Designing a nanobody against a Hyphomicrobiales DUF2267 protein

Methionine was the most distinctive residue of the site on this target, a DUF2267 domain-containing protein from Hyphomicrobiales. Its flexible, greasy side chain recurred across a mostly helical surface, among leucines and threonines.

The target sequence was: MEELIARVAAAADIPADQAERAIGLIFAFLRREAPDEVDDMLRQVPGAAEAADRGAADKPKPGGMMGGLMSLMGDGGGLMGLATQLTGIGLGTGEMTTIGKEIFAYARETAGDERVRKVAAAVPGLGQFV

The starting nanobody was: QVQLVESGGGLVQAGGSLRLSCAASGYDFDDNAIGWFRQAPGKEREGVAAMQDLFQLTLYADSVKGRFTISRDKGKNTVYLQMDSLKPEDTATYYCAALELTSRGLVPSHWGQGTQVTVSS

Co-folded model of the target and the binder:
């Protein structure tokens, strides 16, 4: 886990604590969207399941005054909900893209291409990261 | 200044199709989110569809999934809403809106003037 945090922090030019929070939120999101595929992938990465647990505890669902686009997402899930959380910890969209690409590059190195493909197939909108 | 201009509305029979267009000036859709909203008389304005290029996401209200398709032409800075299998309950004024990603979600920042869609039974 410290290796991934260091790589993400360097790639996105962000503090290590912000990188760690982002990784936790992303892992928690992936596990919610595709539990079986993502649990199989996270088992290959030491400390990743614990990071996902911390990310899940760190996620309040924001209430919006308009609320209009929450209805478009159905369960409030999907990548836009994650993007909202990442904005809340100070990340811009460029940093989110860099972080996502680095995480999936690390996952391919540690869990293999097939596990990463299964996760990407199970979660809509991840195509640019794989 | 941001300006959004909707077009393509009209009267159509149930089961028919329409394609709405939203042309933008002063706003670059390439790096930003855009959405379609609608408001029927006596009802609140509701989200219909949105797109965000960063994640290659298209989002739809459950009531229009499978019938409506949002798309864009990056060269023309224009977003489209293809509406198929139209129903009388789709009758509304349709608006496009520039959307900002905030810590509270996607929030409309600028609105077009709207285009009327009327679906007769």
């Amino acid at each position: 886990m410290e290796e991934l945090i260091a790589r993400v922090a360097a790639a996105a030019d962000i503090p290590a604590d912000q990188a760690e929070r982002a990784i936790g939120l992303i892992f928690a999101f992936l596990r919610r969207e595709a539990p079986d595929e993502v649990d199989d992938m996270l088992r290959q990465v030491p400390g990743a399941a614990e990071a996902a647990d911390r990310g899940a505890a760190d996620k309040p669902k924001p209430g919006g005054m308009m609320g209009g686009l929450m209805s478009l997402m159905g369960d409030g899930g999907g990548l836009m909900g994650l993007a909202t959380q990442l904005t809340g910890i100070g990340l811009g969209t460029g940093e989110m893209t860099t972080i996502g690409k680095e995480i999936f590059a690390y996952a391919r190195e540690t869990a293999g291409d097939e596990r990463v493909r299964k996760v990407a197939a199970a979660v809509p909108g991840l195509g640019q990261f794989v | 200044q941001v300006q959004l201009v909707e077009s393509g509305g009209g009267l159509v029979q149930a089961g028919g199709s329409l394609r709405l267009s939203c042309a933008a000036s002063g706003y670059d859709f390439d790096d930003n989110a855009i959405g379609w909203f609608r408001q029927a008389p006596g009802k609140e304005r509701e989200g219909v569809a949105a797109m965000q290029d960063l994640f290659q996401l298209t989002l739809y209200a459950d009531s229009v999934k499978g019938r409506f398709t949002i798309s864009r032409d990056k060269g023309k800075n224009t977003v489209y809403l293809q509406m198929d299998s139209l129903k009388p309950e789709d009758t509304a004024t349709y608006y496009c809106a520039a959307l900002e990603l905030t810590s509270r979600g996607l929030v409309p920042s600028h609105w077009g003037q709207g285009t009327q869609v009327t679906v007769s039974s």

All structures and outcomes here were computed, so every statement about binding is a prediction with no measurement behind it. Each mutant was compared with the reference, meaning the best design up to that point. Numbering runs sequentially along each chain and follows no antibody scheme.

1. A50H and L57E in CDR2, with L106E in CDR3, gave a mutant that was inferior to the starting nanobody by the score. Two leucines became acidic, and a small alanine became a polar ring. Neither nanobody could be placed reliably on the target, so contacts could not explain the difference.

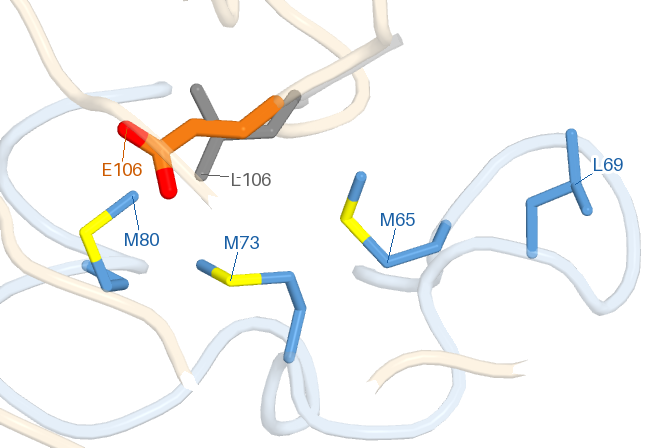
L106E is shown with the old side chain in gray, the new one in orange, and target residues M65, L69, M73 and M80 in blue. Each close-up shows one of several predicted models, with close polar atoms joined by dashes; the discussion ignores those that don't recur across predictions.

2. A50M in CDR2, with S103Q and G105Q in CDR3, scored as inferior to the reference. All three positions grew, and CDR3 gave up a flexible glycine for a long amide. The binding mode stayed uncertain, leaving no basis for blaming a particular change.

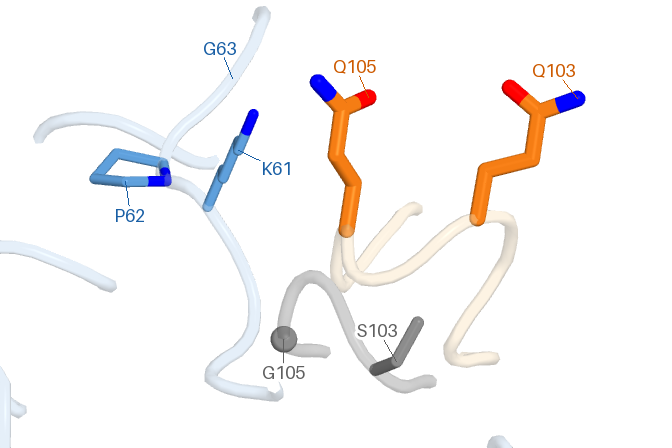
S103Q and G105Q are shown near target K61, P62 and G63, with the old binder laid onto the new pose.

3. F55K, L57I and L59I, all in CDR2, were together inferior by the score. An aromatic ring became a positively charged chain, and two leucines became isomers that branch closer to the backbone. Losing hydrophobic surface at position 55 may have hurt, but there was no dependable model of the complex to check this against.

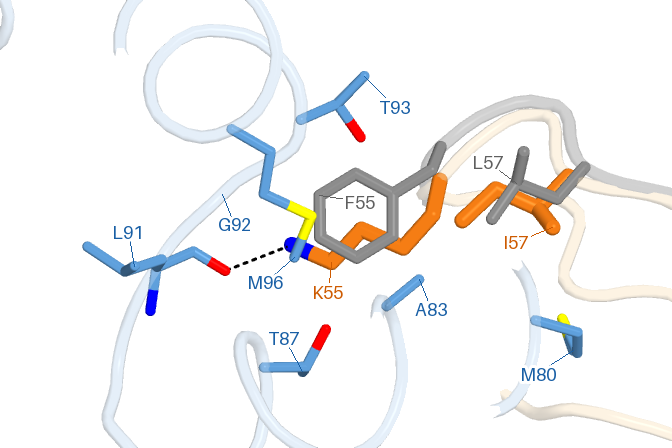
F55K and L57I are shown with target M80, A83, T87, T93 and M96, with the old binder overlaid on the new pose.

4. With L54Q and L57A in CDR2 and L99G in CDR3, the score marked the mutant as inferior. Three leucines gave way to polar or much smaller residues, which plausibly left less nonpolar surface to bury. Again, the placement was too uncertain to assign contacts.

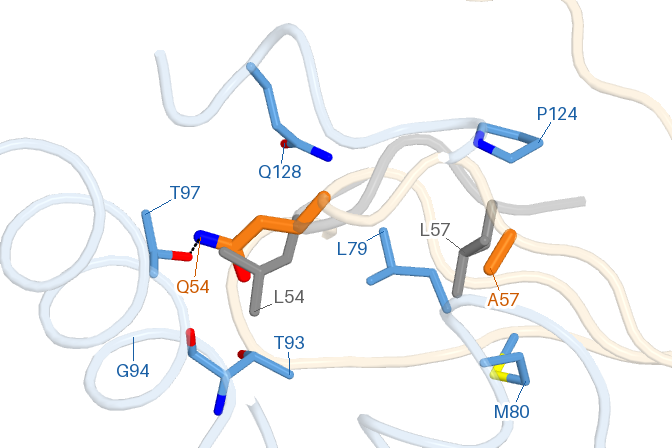
L54Q and L57A are shown with target L79, M80, T93, T97, P124 and Q128.

5. F55S in CDR2, combined with T102E and L106G in CDR3, was inferior by the score. The changes removed two large hydrophobic side chains and added a negative charge. No trustworthy pose emerged to explain the result, and the starting nanobody remained the reference.

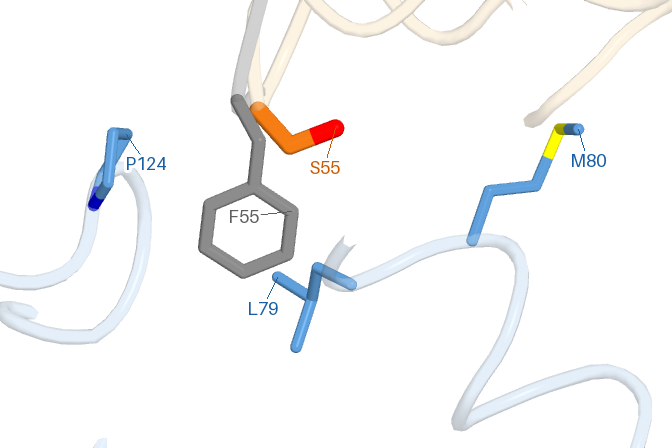
F55S is shown beside target L79, M80 and P124, with the old binder superimposed on the new pose.

6. Q52W in CDR2, with R104G and L106W in CDR3, was far superior by the score. For the first time, the nanobody took up a credible position on the target. Its W52 lay against target M80 and A83, while W106 rested on target M80 and hydrogen bonded to that residue's backbone. Binder G104 formed a main-chain hydrogen bond with the backbone of target G64.

Tryptophan suits such a site because its broad ring offers methionine a surface to mold against, and its ring NH can donate a hydrogen bond. Glycine may also have helped CDR3 turn close to the target. The changes arrived together, so none could take the credit alone. All three were carried forward in the new reference.

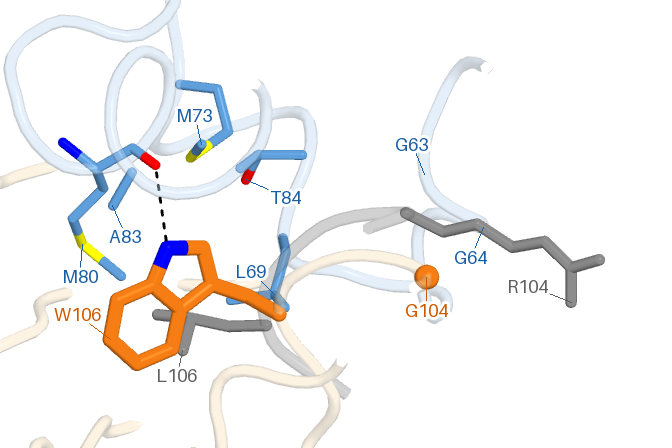
L106W and R104G are shown with target G63, G64, M80, A83 and T84.

7. F55W in CDR2, with L101K and S103G in CDR3, proved inferior to the new reference by the score. Binder F55 had contacted target L79, G125, Q128 and F129. The larger W55 left G125, reached target A83 and M96, and hydrogen bonded to T97 and, through its backbone, to Q128. Where binder L101 had leaned on target A83 and T87, K101 lay along A83 and T84 and hydrogen bonded to T87. Position 103 only grazed the target in either form.

The whole pose also moved. Binder L54 lost its hydrogen bond to target Q128, binder L57 left target P124, and binder P108 left target L69, although L54 and L59 picked up target T93 and M73, respectively. The new contacts apparently did not repay the cost of rearranging.

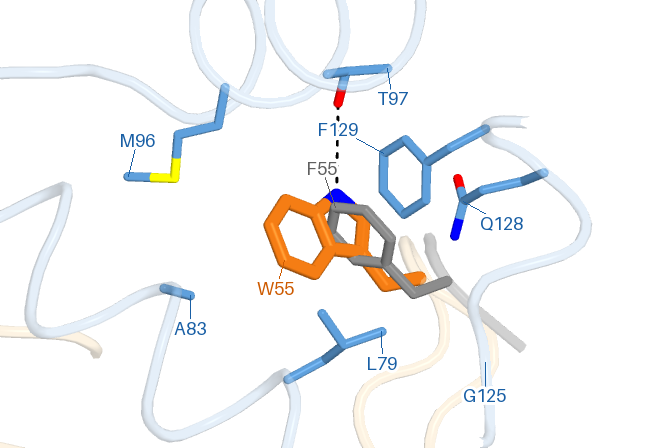
F55W is shown among target L79, A83, M96, T97, G125, Q128 and F129.

8. W52E in CDR2, with L101W and G105H in CDR3, was far inferior by the score, and the model no longer settled on a binding mode. In the reference, W52 had covered target M80 and A83, L101 had met target A83 and T87, and G105 had just brushed target G63, G64 and T84. A carboxylate is a poor substitute for a ring against methionine and alanine, and the two new rings may have crowded CDR3, but these effects could not be separated.

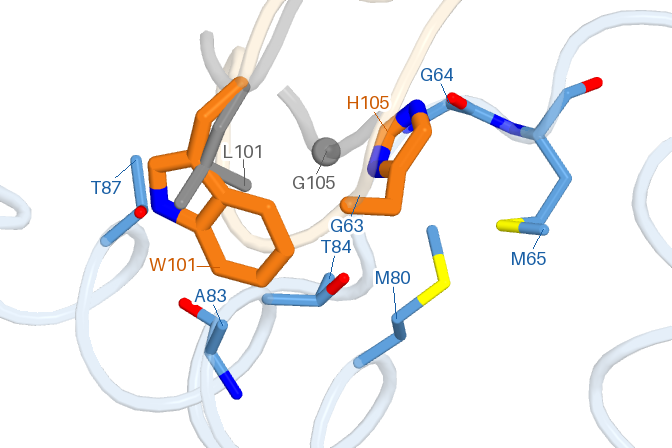
L101W and G105H are shown near target G63, G64, A83, T84 and T87, with the mutant laid onto the earlier design's pose.

9. A50F and L57I in CDR2, with G105N in CDR3, produced a far inferior score. Binder A50 had only skimmed target L72, L57 had sat against target L79 and P124, and G105 had made glancing contacts. The mutant had no reliable placement. Phenylalanine may have been too large for the space at position 50, though the altered branching at 57 or the lost glycine could also have contributed.

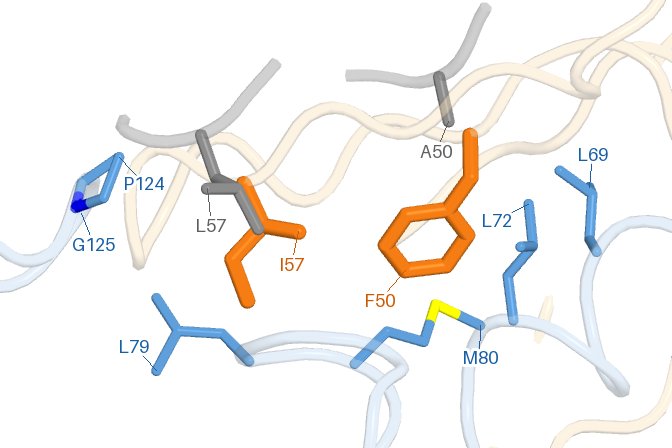
L57I and A50F are shown with target L69, L72, L79, M80, P124 and G125.

10. L101I, W106Y and V107L, all in CDR3, left the mutant far inferior by the score. I101 kept target T87 but lost A83. Y106 still lay on target M80 but lacked the hydrogen bond to its backbone. V107 had pressed against target M66, whereas L107 merely grazed M65.

Elsewhere, binder L54 gained target T93 and T97, binder F55 gained target T97 while leaving G125 and Q128, and binder P108 left target L69. Each change looked conservative, yet each gave up a specific interaction, suggesting that shape and donor position mattered beyond hydrophobicity.

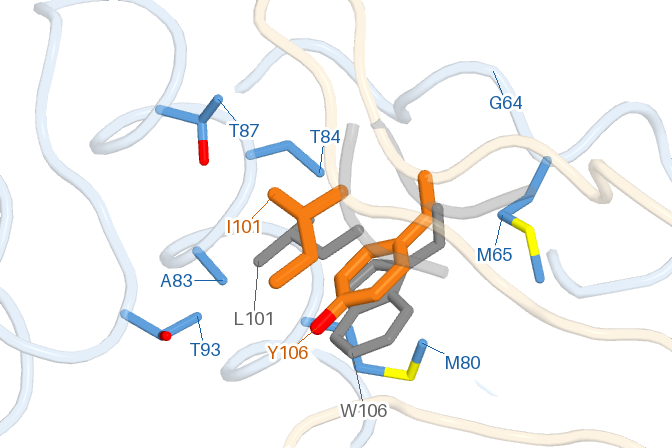
W106Y and L101I are shown with target M65, M80, A83, T84 and T87.

11. For L54F and L57R in CDR2, with L101I in CDR3, the score was far inferior, and the pose became uncertain. The backbone of binder L54 had hydrogen bonded to target Q128, and L57 had rested on target L79 and P124, a nonpolar pair with little to offer an arginine. L101I, at the contact with target A83 and T87, had now appeared in two large setbacks, but never alone.

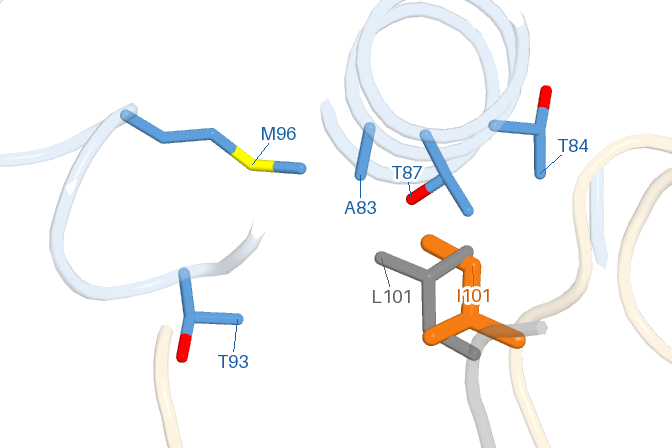
L101I is shown with target A83, T84, T87, T93 and M96.

12. N32D in CDR1, with S103P and G105E in CDR3, was superior by the score. Position 32 made no lasting target contact before or after. P103 brushed target T87 and G88 as serine had, and E105 lightly touched target T84 and T87, where glycine had skimmed G63, G64 and T84.

The clearer differences lay elsewhere. Binder L54 gained target T93 and T97, binder F55 traded target Q128 for T97, and the backbone of binder G104 now bonded to target T87 instead of G64. Binder V107 and P108 lost target M66 and L69, respectively. Proline may have stiffened CDR3 in a useful shape, but the contacts of the changed residues did not explain the gain. This mutant became the reference, with all three changes kept.

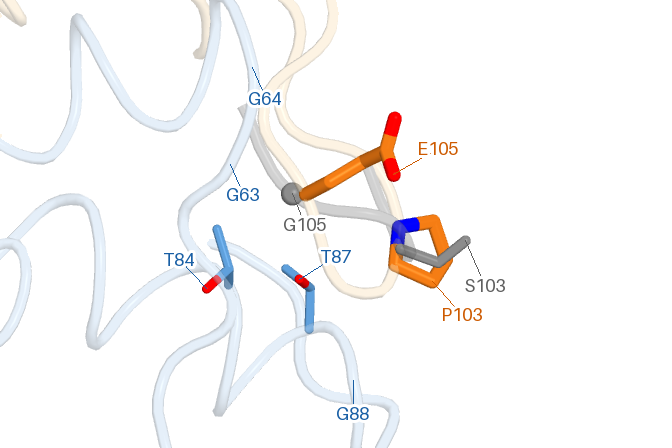
G105E and S103P are shown with target G63, G64, T84, T87 and G88.

13. L99R, P103R and G104I in CDR3 were far inferior to that reference by the score, and no convincing complex was predicted. Binder L99 had made a hydrophobic contact with target L69, P103 had sat lightly by target T87 and G88, and G104 had supplied a backbone hydrogen bond to T87. Arginine probably matched the target leucine poorly, and a branched residue at 104 may have restricted the loop.

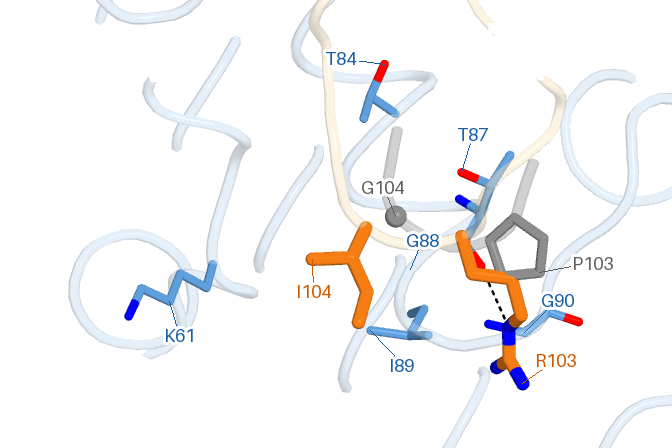
G104I and P103R are shown with target K61, T84, T87, G88, I89 and G90.

14. L59H in CDR2, with L99E and L101R in CDR3, scored as far inferior. All three leucines had been in the interface: L59 against target L72 and M80, L99 against target L69, and L101 against target A83, T84 and T87. With polar or charged replacements, the nanobody could not be positioned with confidence. A likely reason was the cost of stripping water from such groups against an uncharged surface.

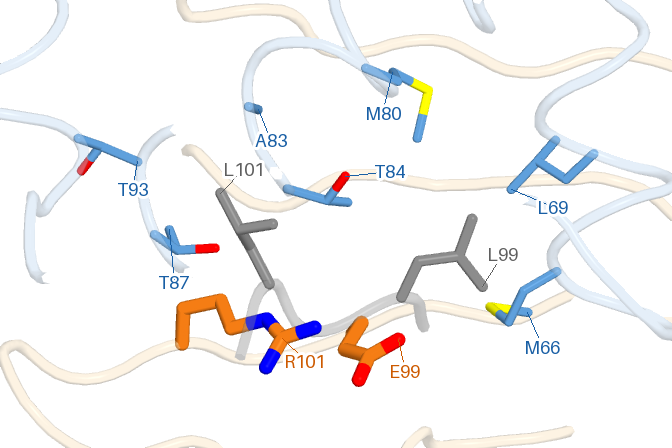
L101R and L99E are shown near target M66, L69, A83, T84 and T87, with the mutant overlaid on the earlier design's pose.

15. L54T and F55T in CDR2, with W106F in CDR3, made the design far inferior by the score and left its binding mode unresolved. Binder L54 had lain on target T93 and T97, and F55 had spanned target L79, T97, G125 and F129. Threonines were probably too short to cover the same ground. W106 had contacted target M80 and T84, and phenylalanine has no ring NH to reproduce its hydrogen bond to the M80 backbone.

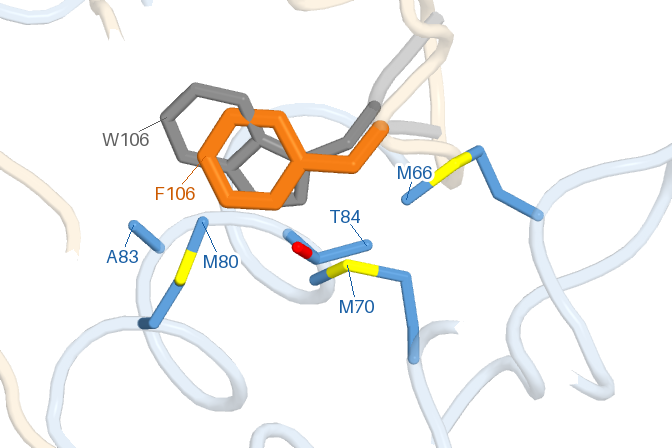
W106F is shown with target M66, M70, M80, A83 and T84.

16. W52F in CDR2, with P103N and V107L in CDR3, was far inferior by the score, with no dependable pose. In the reference, W52 had rested on target A83, P103 had only grazed target T87 and G88, and V107 had no stable partner. These modest contacts did not account for so large a drop. The smaller ring or the loss of proline may have altered how the loops supported each other.

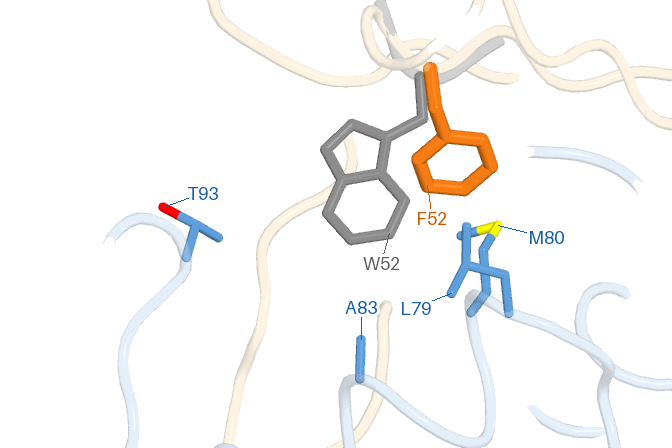
W52F is shown near target L79, M80, A83 and T93, with the mutant superimposed on the earlier design's pose.

17. L57A in CDR2, with P103T and G104H in CDR3, came out inferior by the score. A57 kept target L79 but no longer reached P124. H104 lay against target G88 and lost the hydrogen bond to T87, while the backbone of T103 bonded to target T87 and to the backbone of G88. Binder A50, W52 and L59 gained target M80, T93 and G77, respectively, and binder L54 lost target T97. The additions apparently did not offset the losses, and the reference stood.

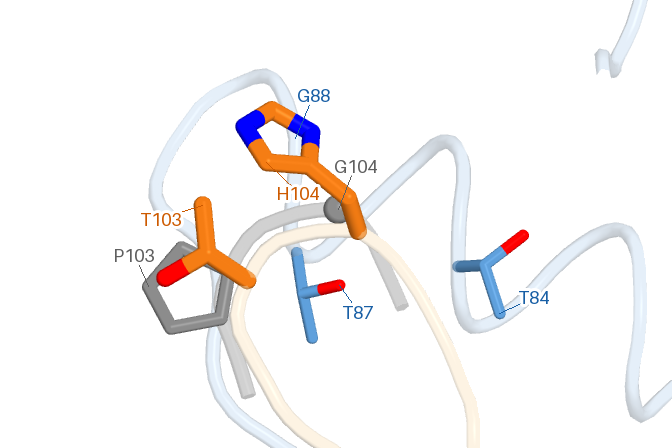
G104H and P103T are shown with target T84, T87 and G88.

The best design overall was mutant 12, which carried Q52W, R104G and L106W together with N32D, S103P and G105E. It was far superior to the start by the score, although its predicted interface was only moderately confident.

Its sequence was: QVQLVESGGGLVQAGGSLRLSCAASGYDFDDDAIGWFRQAPGKEREGVAAMWDLFQLTLYADSVKGRFTISRDKGKNTVYLQMDSLKPEDTATYYCAALELTPGEWVPSHWGQGTQVTVSS

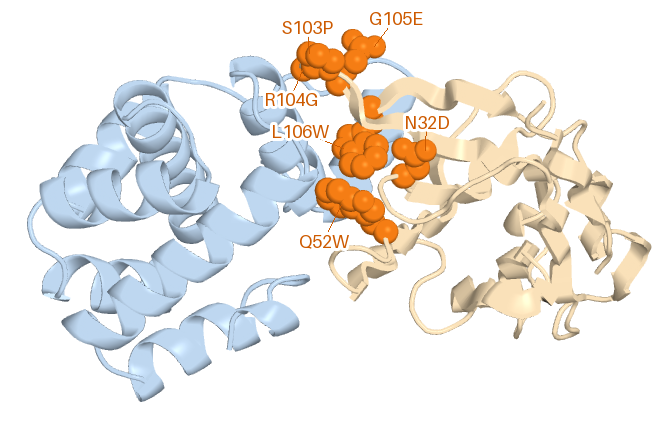
The whole final complex is shown with the target in pale blue, the binder in pale orange, and the side chains that differ from the start as orange spheres.

The predictions favored a broad hydrophobic face with a few well-placed hydrogen bonds. At its center they favored tryptophan at binder positions 52 and 106, covering target M80, A83 and T84, with W106 bonded to the M80 backbone. In CDR2 they favored L54 on target T93 and T97, F55 and L57 around target L79 and the P124 to F129 stretch, and L59 on target L72 and M80. In CDR3, leucines at 99 and 101 met target L69 and the A83 to T87 helix face, respectively. Framework F37 and W111, which were never varied, covered target L69 and M65.

The favored polar contacts ran from binder D31 to target T93, from the L54 backbone to target Q128, and from the backbones of binder T102 and G104 to target T87. Proline at 103 and acidic residues at 32 and 105 were accepted where contact was light or absent. The predictions disfavored mutants that put charge in place of the interface leucines, shrank either tryptophan, or shortened the hydrophobic side chains of CDR2, and even conservative swaps fared poorly. Because every mutant carried three changes, these preferences applied to combinations and were less certain for any single position.